Interviewer: The target is a co-chaperone DjlA N-terminal domain-containing protein from Phascolarctobacterium succinatutens: MVNISEIYPNEAERVMFLRGLIRLAKADGVLEPEEVVFFDAAVQGLGVSVTVGAELRQILLDDIFTSPYLEMQFAKPAQGLFFVREAMLLCYADGEYSEEEQLEILSIATELNIPLKKIEEIESWVKAGVVWREAGDQLLEL

The starting design is this minibinder: MTKKARVFDVAMKHYKKYGRKPSSEAKAELYQLVLDVLKDPENDTVESNMDAFQFLRWFLFRYL

A model of the two together, with the target as the first chain:
Amino acid sequence: MVNISEIYPNEAERVMFLRGLIRLAKADGVLEPEEVVFFDAAVQGLGVSVTVGAELRQILLDDIFTSPYLEMQFAKPAQGLFFVREAMLLCYADGEYSEEEQLEILSIATELNIPLKKIEEIESWVKAGVVWREAGDQLLEL
Amino acid sequence: MTKKARVFDVAMKHYKKYGRKPSSEAKAELYQLVLDVLKDPENDTVESNMDAFQFLRWFLFRYL
């Protein structure tokens, strides 16, 4: 399993990851309370400074019409690919992967200059993992 | 006990209580318990926190 500290060695990349989480959480115009708590855990878990974390948290809570646009960029292609894979995993883990979330991930991936073919490969891998998990459960006849 | 191990314990107890596809409220409960672990000043290093958060991410995909 890729270690987050190795892929995002600097706070700048970890902050960029948090910006992406904000975009996903607000993609359908509805911010659920659990998404706020998950964001707080992510700020703490990624070792982002209290001041920067608080600024990002304010953006998360801002009215969608007054929120700044959170442009995404990473210095290394692997860092952008890692974000897209993790974003898809988080959305699928909830059991709901809304059209709004799909469009937002595609928008972010485009900003990161990720080729559509690579986006499709990552999504296929994520979907295969869900299928594998569900098939394993069905073997138990629960 | 490492923060990762504490998150593992919290996550397994949550899974035993709620199973797969927990409600929004149950998920918030899990995330708050994990946040409490991450905020504990004991073993409060970037590496320890990231390791524990990475486990939470894996748990969500693998079990929920």
């Amino acid at each position: 399993m890729v270690n987050i500290s190795e892929i995002y060695p600097n706070e700048a990349e970890r902050v960029m990851f948090l910006r992406g989480l904000i975009r996903l959480a607000k993609a359908d115009g509805v911010l659920e309370p659990e998404e706020v708590v998950f964001f707080d855990a992510a700020v703490q878990g990624l070792g982002v400074s209290v001041t920067v974390g608080a600024e990002l948290r304010q953006i998360l809570l801002d009215d969608i019409f007054t929120s700044p646009y959170l442009e995404m960029q990473f210095a290394k292609p692997a860092q952008g690919l890692f974000f897209v894979r993790e974003a898809m995993l988080l959305c699928y883990a909830d059991g709901e992967y809304s059209e709004e979330e799909q469009l937002e991930i595609l928008s972010i991936a485009t900003e990161l200059n990720i080729p559509l073919k690579k986006i499709e490969e990552i999504e296929s891998w994520v979907k295969a993992g869900v299928v594998w998990r569900e098939a394993g459960d069905q073997l138990l006849e629960l | 006990m490492t923060k990762k191990a504490r998150v593992f314990d919290v996550a397994m107890k949550h899974y035993k209580k709620y199973g797969r596809k927990p409600s929004s409220e149950a998920k918030a409960e899990l995330y708050q318990l994990v946040l409490d672990v991450l905020k504990d000043p004991e073993n409060d290093t970037v590496e320890s926190n990231m390791d524990a958060f990475q486990f939470l991410r894996w748990f969500l995909f693998r079990y929920l």

How does it sit?

Designer: Its second and third helices lie against the target helix running through Glu34, Phe38 and Gly45. The third also reaches the target's N-terminus and the region around Glu86 and Leu89. The structures are computed rather than measured, as is every verdict on whether a substitution strengthens, weakens or maintains binding.

Interviewer: The binder's Tyr31, in the second helix, rests against the target's Glu34, Val37 and Phe38. What does Y31Q do?

Designer: It makes a far poorer predicted binder, with no reliable placement on the target. Glutamine probably cannot replace the broad ring that covers this largely hydrophobic patch. The starting design remains our template, the best design so far.

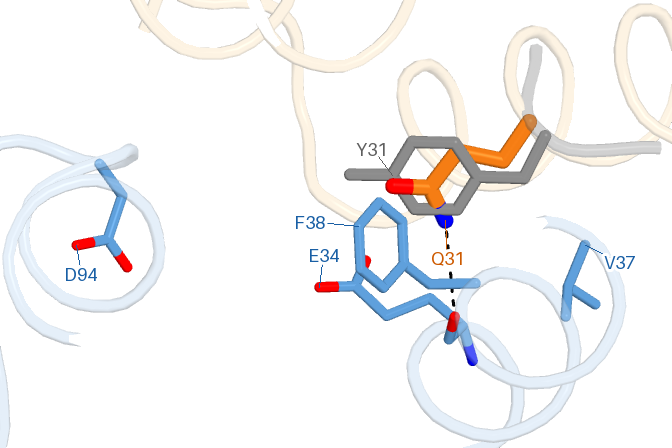
Y31Q beside the target's Glu34, Val37, Phe38 and Asp94, with the old side chain gray, the new one orange and target residues blue. Here and below, any dashes link polar atoms that lie close in one sampled model; the text follows the consensus of the predictions, so the two can differ.

Interviewer: What about K13D? Lys13, in the binder's first helix, has no consistent contact with the target.

Designer: Predicted binding is about the same. Aspartate also stays clear of the target, which likely explains why reversing the charge matters little. The template keeps lysine.

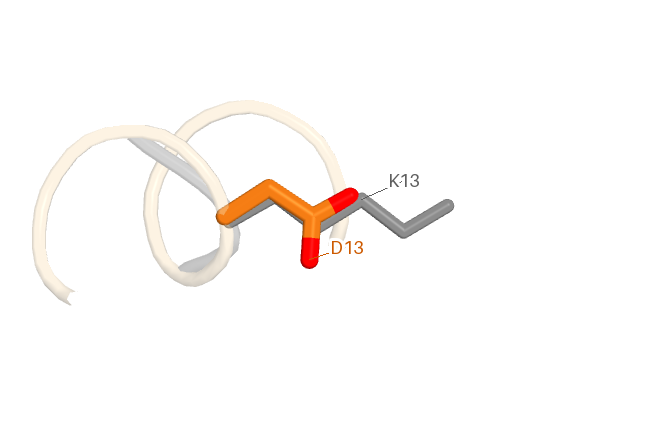
K13D, with no target residue near enough to draw.

Interviewer: Its neighbor His14 also lacks a lasting contact. And H14F?

Designer: That variant is a comparable predicted binder, so histidine stays. The phenylalanine finds no partner on the target. Elsewhere, the binder's Gln54 loses touch with the target's Asn3, at no evident cost.

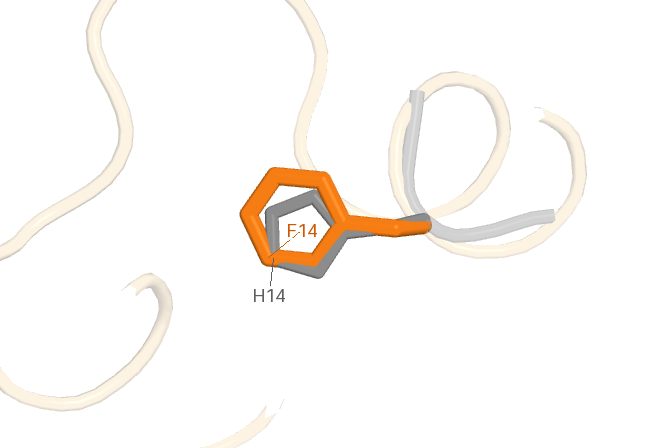
H14F, with no target residue close enough to show.

Interviewer: In the binder's third helix, Phe53 nestles among the target's Phe38, Ala41, Ala42, Gly45 and Leu46. How does F53L fare?

Designer: It is a much poorer predicted binder, and its position on the target becomes uncertain. Leucine is hydrophobic too, but smaller and branched. I infer that the hollow formed by those small alanines and glycine needs a large, flat ring to fill it. Phenylalanine stays.

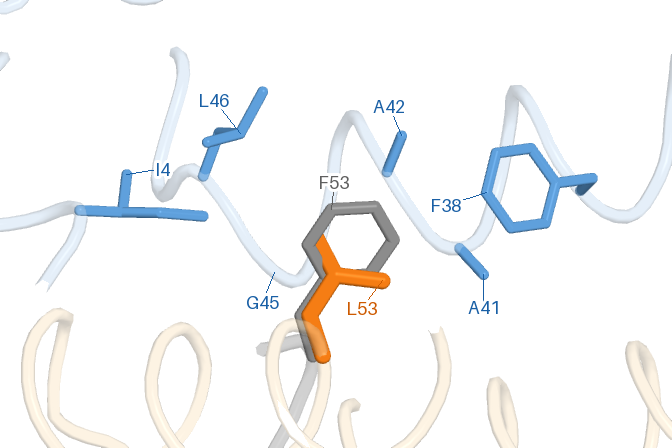
F53L among the target's Ile4, Phe38, Ala41, Ala42, Gly45 and Leu46.

Interviewer: Farther along that helix, Leu60 leans on the target's Phe38. What happens with L60A?

Designer: The result is a poorer predicted binder. Alanine no longer reaches Phe38 and only grazes the target's Ala93, while the binder's Gln54 loses its Asn3 contact. The short side chain probably leaves a gap beside the aromatic ring, so the template retains leucine.

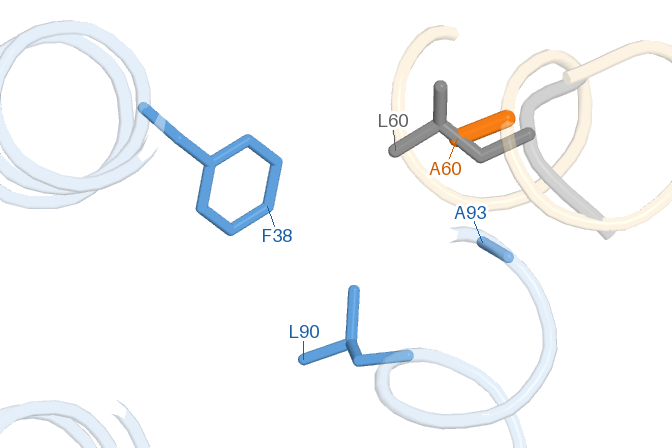
L60A near the target's Phe38, Leu90 and Ala93.

Interviewer: The binder's Lys39, in the second helix, lies against the target's Gln44. What comes of K39A?

Designer: Predicted binding is essentially unchanged. Alanine just brushes Gln44, suggesting that the lysine's contact contributes little. The substitution is not carried forward.

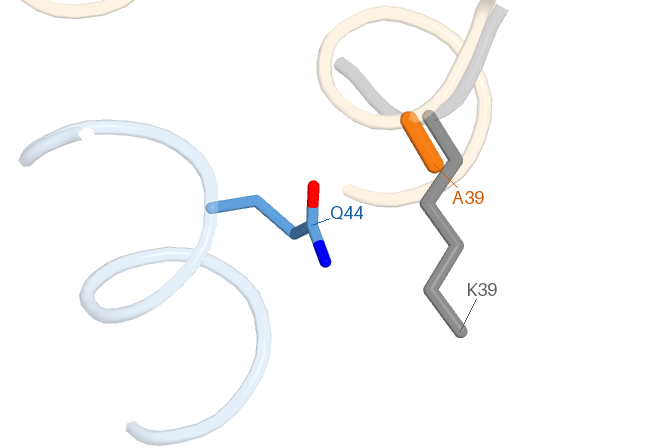
K39A beside the target's Gln44.

Interviewer: Leu56, in the binder's third helix, also touches the target's Phe38. And L56N?

Designer: This is a far poorer predicted binder. Asparagine makes no stable contact with the target, and the binder's Gln54 again parts from Asn3. Although similar to leucine in size, a polar amide is probably ill suited to the hydrophobic cluster around Phe38. Leucine remains.

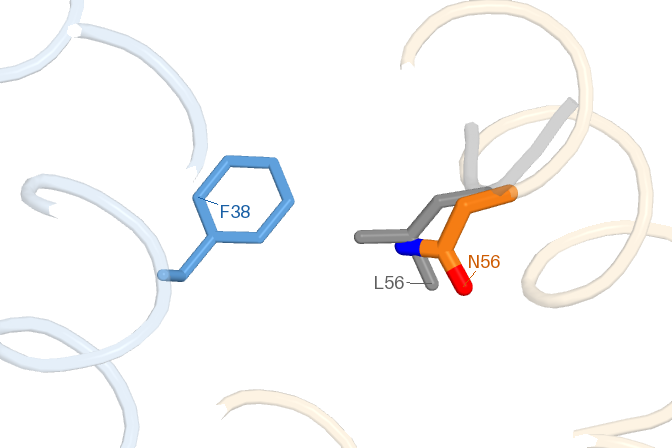
L56N beside the target's Phe38.

Interviewer: Trp58, on the same binder helix, contacts the target's Met1. What does W58E give?

Designer: A better predicted binder, which becomes the template. Glutamate still touches Met1, and the binder's Gln54 stops nestling against the target's Ile4. These contacts do not explain the gain. Possibly a flexible, polar side chain suits this edge better than a bulky ring.

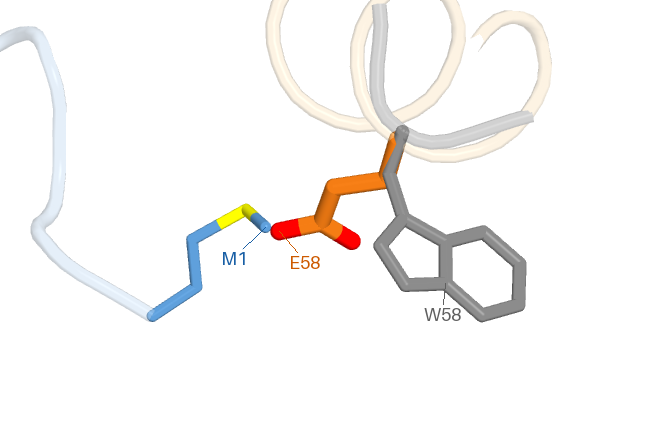
W58E beside the target's Met1.

Interviewer: Near the end of that helix, Phe61 meets the target's Leu89, and its backbone hydrogen-bonds to the target's Arg133. How about F61W?

Designer: It is an equivalent predicted binder. Tryptophan touches the target's Met1, Leu89, Val126 and Gly129, and the binder's Gln54 settles against Ile4 again, but the hydrogen bond to Arg133 disappears. Gains and losses may cancel. The template keeps phenylalanine.

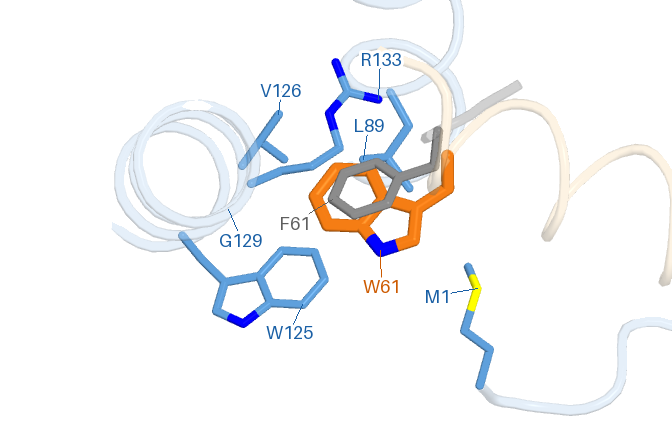
F61W among the target's Met1, Leu89, Trp125, Val126, Gly129 and Arg133.

Interviewer: The binder's Arg57, also in the third helix, forms a salt bridge with the target's Glu86 and sits near its positively charged Arg85. What follows from R57L?

Designer: The variant is a better predicted binder and takes over as template, carrying Glu58 with it. Leucine fits against the target's Phe38 and Leu90. Elsewhere, the binder's Gln54 regains the target's Ile4 and Phe61 reaches Val130, while Gln32 leaves Val37. Extending the hydrophobic cluster and removing the repulsion from Arg85 probably outweigh the lost salt bridge.

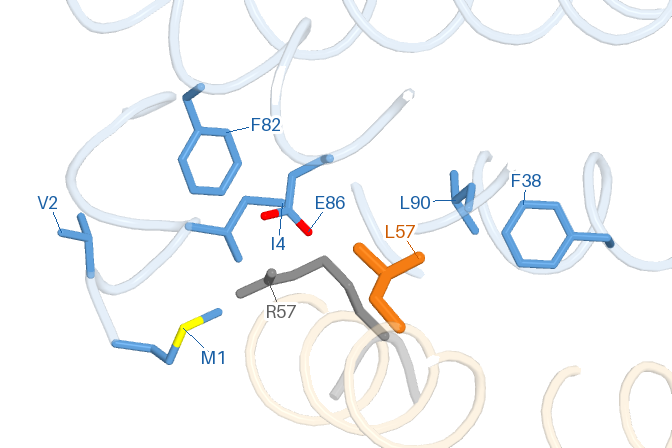
R57L among the target's Met1, Val2, Ile4, Phe38, Phe82, Glu86 and Leu90.

Interviewer: The template's Glu58 touches the target's Met1. What does E58R do?

Designer: Predicted binding holds level, so glutamate stays. Arginine keeps the Met1 contact and adds a salt bridge to the target's Glu86, without clear benefit. Since either charge serves, the earlier gain here may owe more to losing tryptophan than to adding a negative charge.

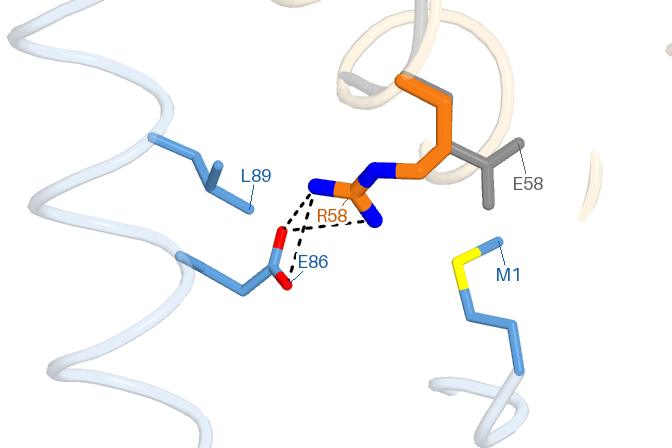
E58R near the target's Met1, Glu86 and Leu89.

Interviewer: Back at the binder's Lys39, which lies against the target's Gln44, what about K39E?

Designer: It is neither a better nor a poorer predicted binder, and lysine remains. Glutamate rests on Gln44 too. With lysine, alanine and glutamate all tolerated, this position appears indifferent to charge and length.

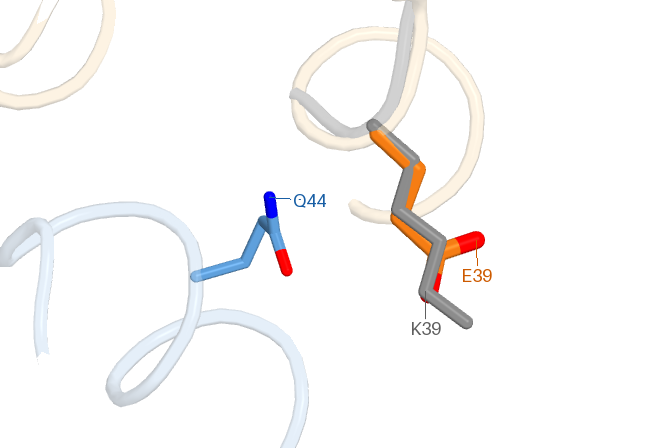
K39E beside the target's Gln44.

Interviewer: Asn49, early in the binder's third helix, touches the target's Gly45 and hydrogen-bonds to the backbone of its Gln44. And N49A?

Designer: The variant is about as good a predicted binder as the template, which keeps asparagine. Alanine preserves the Gly45 contact but loses the hydrogen bond. That bond may be worth little because water can take its place.

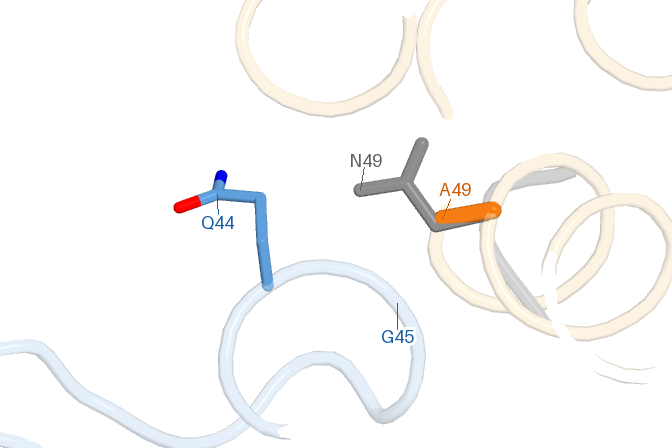
N49A beside the target's Gln44 and Gly45.

Interviewer: Ser24, in the binder's second helix, hydrogen-bonds to the target's Glu34. How does S24E turn out?

Designer: Predicted binding hardly moves. The new glutamate lies against Glu34, putting like charges together where the hydrogen bond was. The contacts don't explain that tolerance, though surrounding water may soften the repulsion. Serine stays.

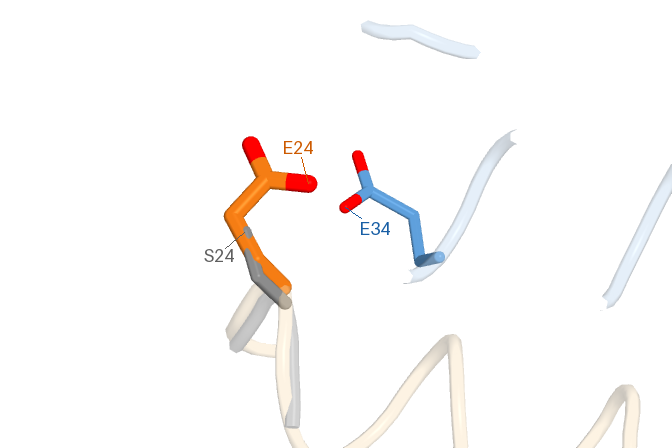
S24E beside the target's Glu34.

Interviewer: Leu64, at the binder's C-terminus, only skims the target's Ala93 and Arg133. What does L64H change?

Designer: It gives a similar predicted binder and is not adopted. Histidine sits more fully against Ala93, but a contact from the loose end of a chain probably adds little.

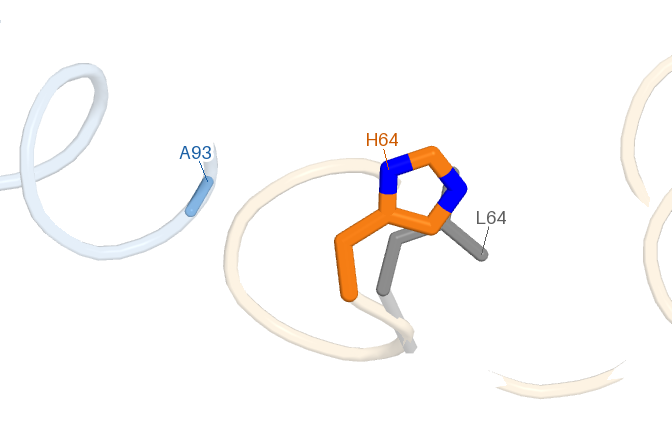
L64H beside the target's Ala93.

Interviewer: The template's Phe61 now touches the target's Leu89, Gly129 and Val130, with its backbone still bonded to Arg133. What about F61Y?

Designer: Predicted binding is on a par with the template's, so phenylalanine remains. Tyrosine keeps Leu89 and the Arg133 bond, and trades the Gly129 and Val130 contacts for a hydrogen bond to the backbone of the target's Val126. Taken with tryptophan, this suggests the site accommodates different aromatic rings about equally.

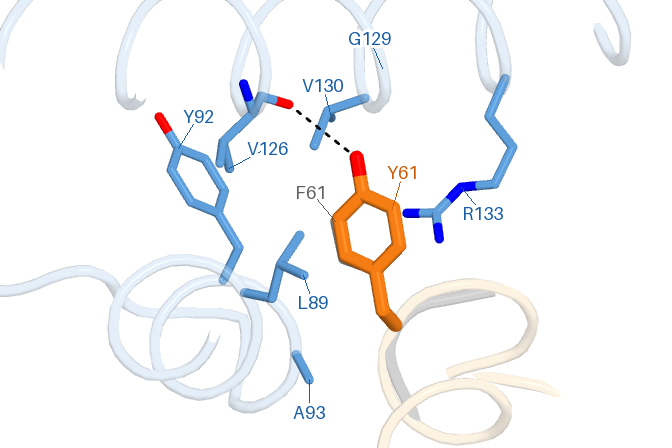
F61Y among the target's Leu89, Tyr92, Ala93, Val126, Gly129, Val130 and Arg133.

Interviewer: Which design is best overall?

Designer: The one combining W58E and R57L. It is a far better predicted binder than the start, with a confidently modelled interface: MTKKARVFDVAMKHYKKYGRKPSSEAKAELYQLVLDVLKDPENDTVESNMDAFQFLLEFLFRYL

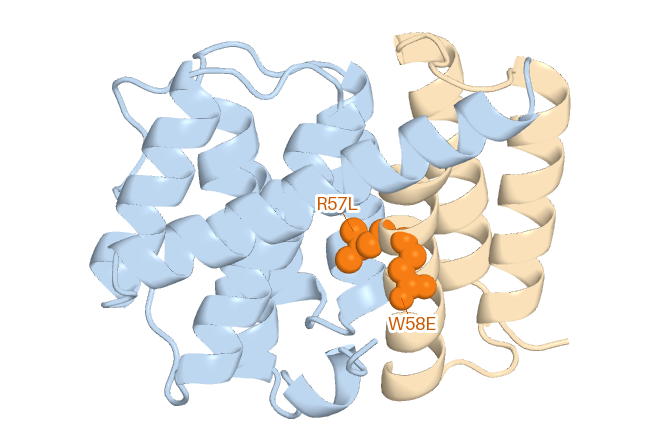
The whole final complex, target pale blue and binder pale orange, with the side chains that differ from the start as orange spheres.

Interviewer: So what does this target want from a binder?

Designer: The predictions favor hydrophobic coverage of the target's Phe38 and its surroundings. On the binder, that means a broad ring at Tyr31, phenylalanine at 53 to fill the hollow by the target's Ala41, Ala42 and Gly45, and leucines at 56, 57 and 60. Position 57 does better with leucine than with arginine, despite the salt bridge arginine offers.

Toward the edges, binder position 58 favors a flexible, charged side chain over tryptophan, and 61 accepts phenylalanine, tyrosine or tryptophan. Positions 13, 14, 24, 39, 49 and 64 tolerate the substitutions tried. The binder's Met50 and its salt bridges from Arg20 and Lys27 also engage the target, but their importance is untested.

The predictions argue against shrinking the hydrophobic side chains around the target's Phe38 or making them polar, and against counting on an extra peripheral salt bridge or hydrogen bond to improve binding.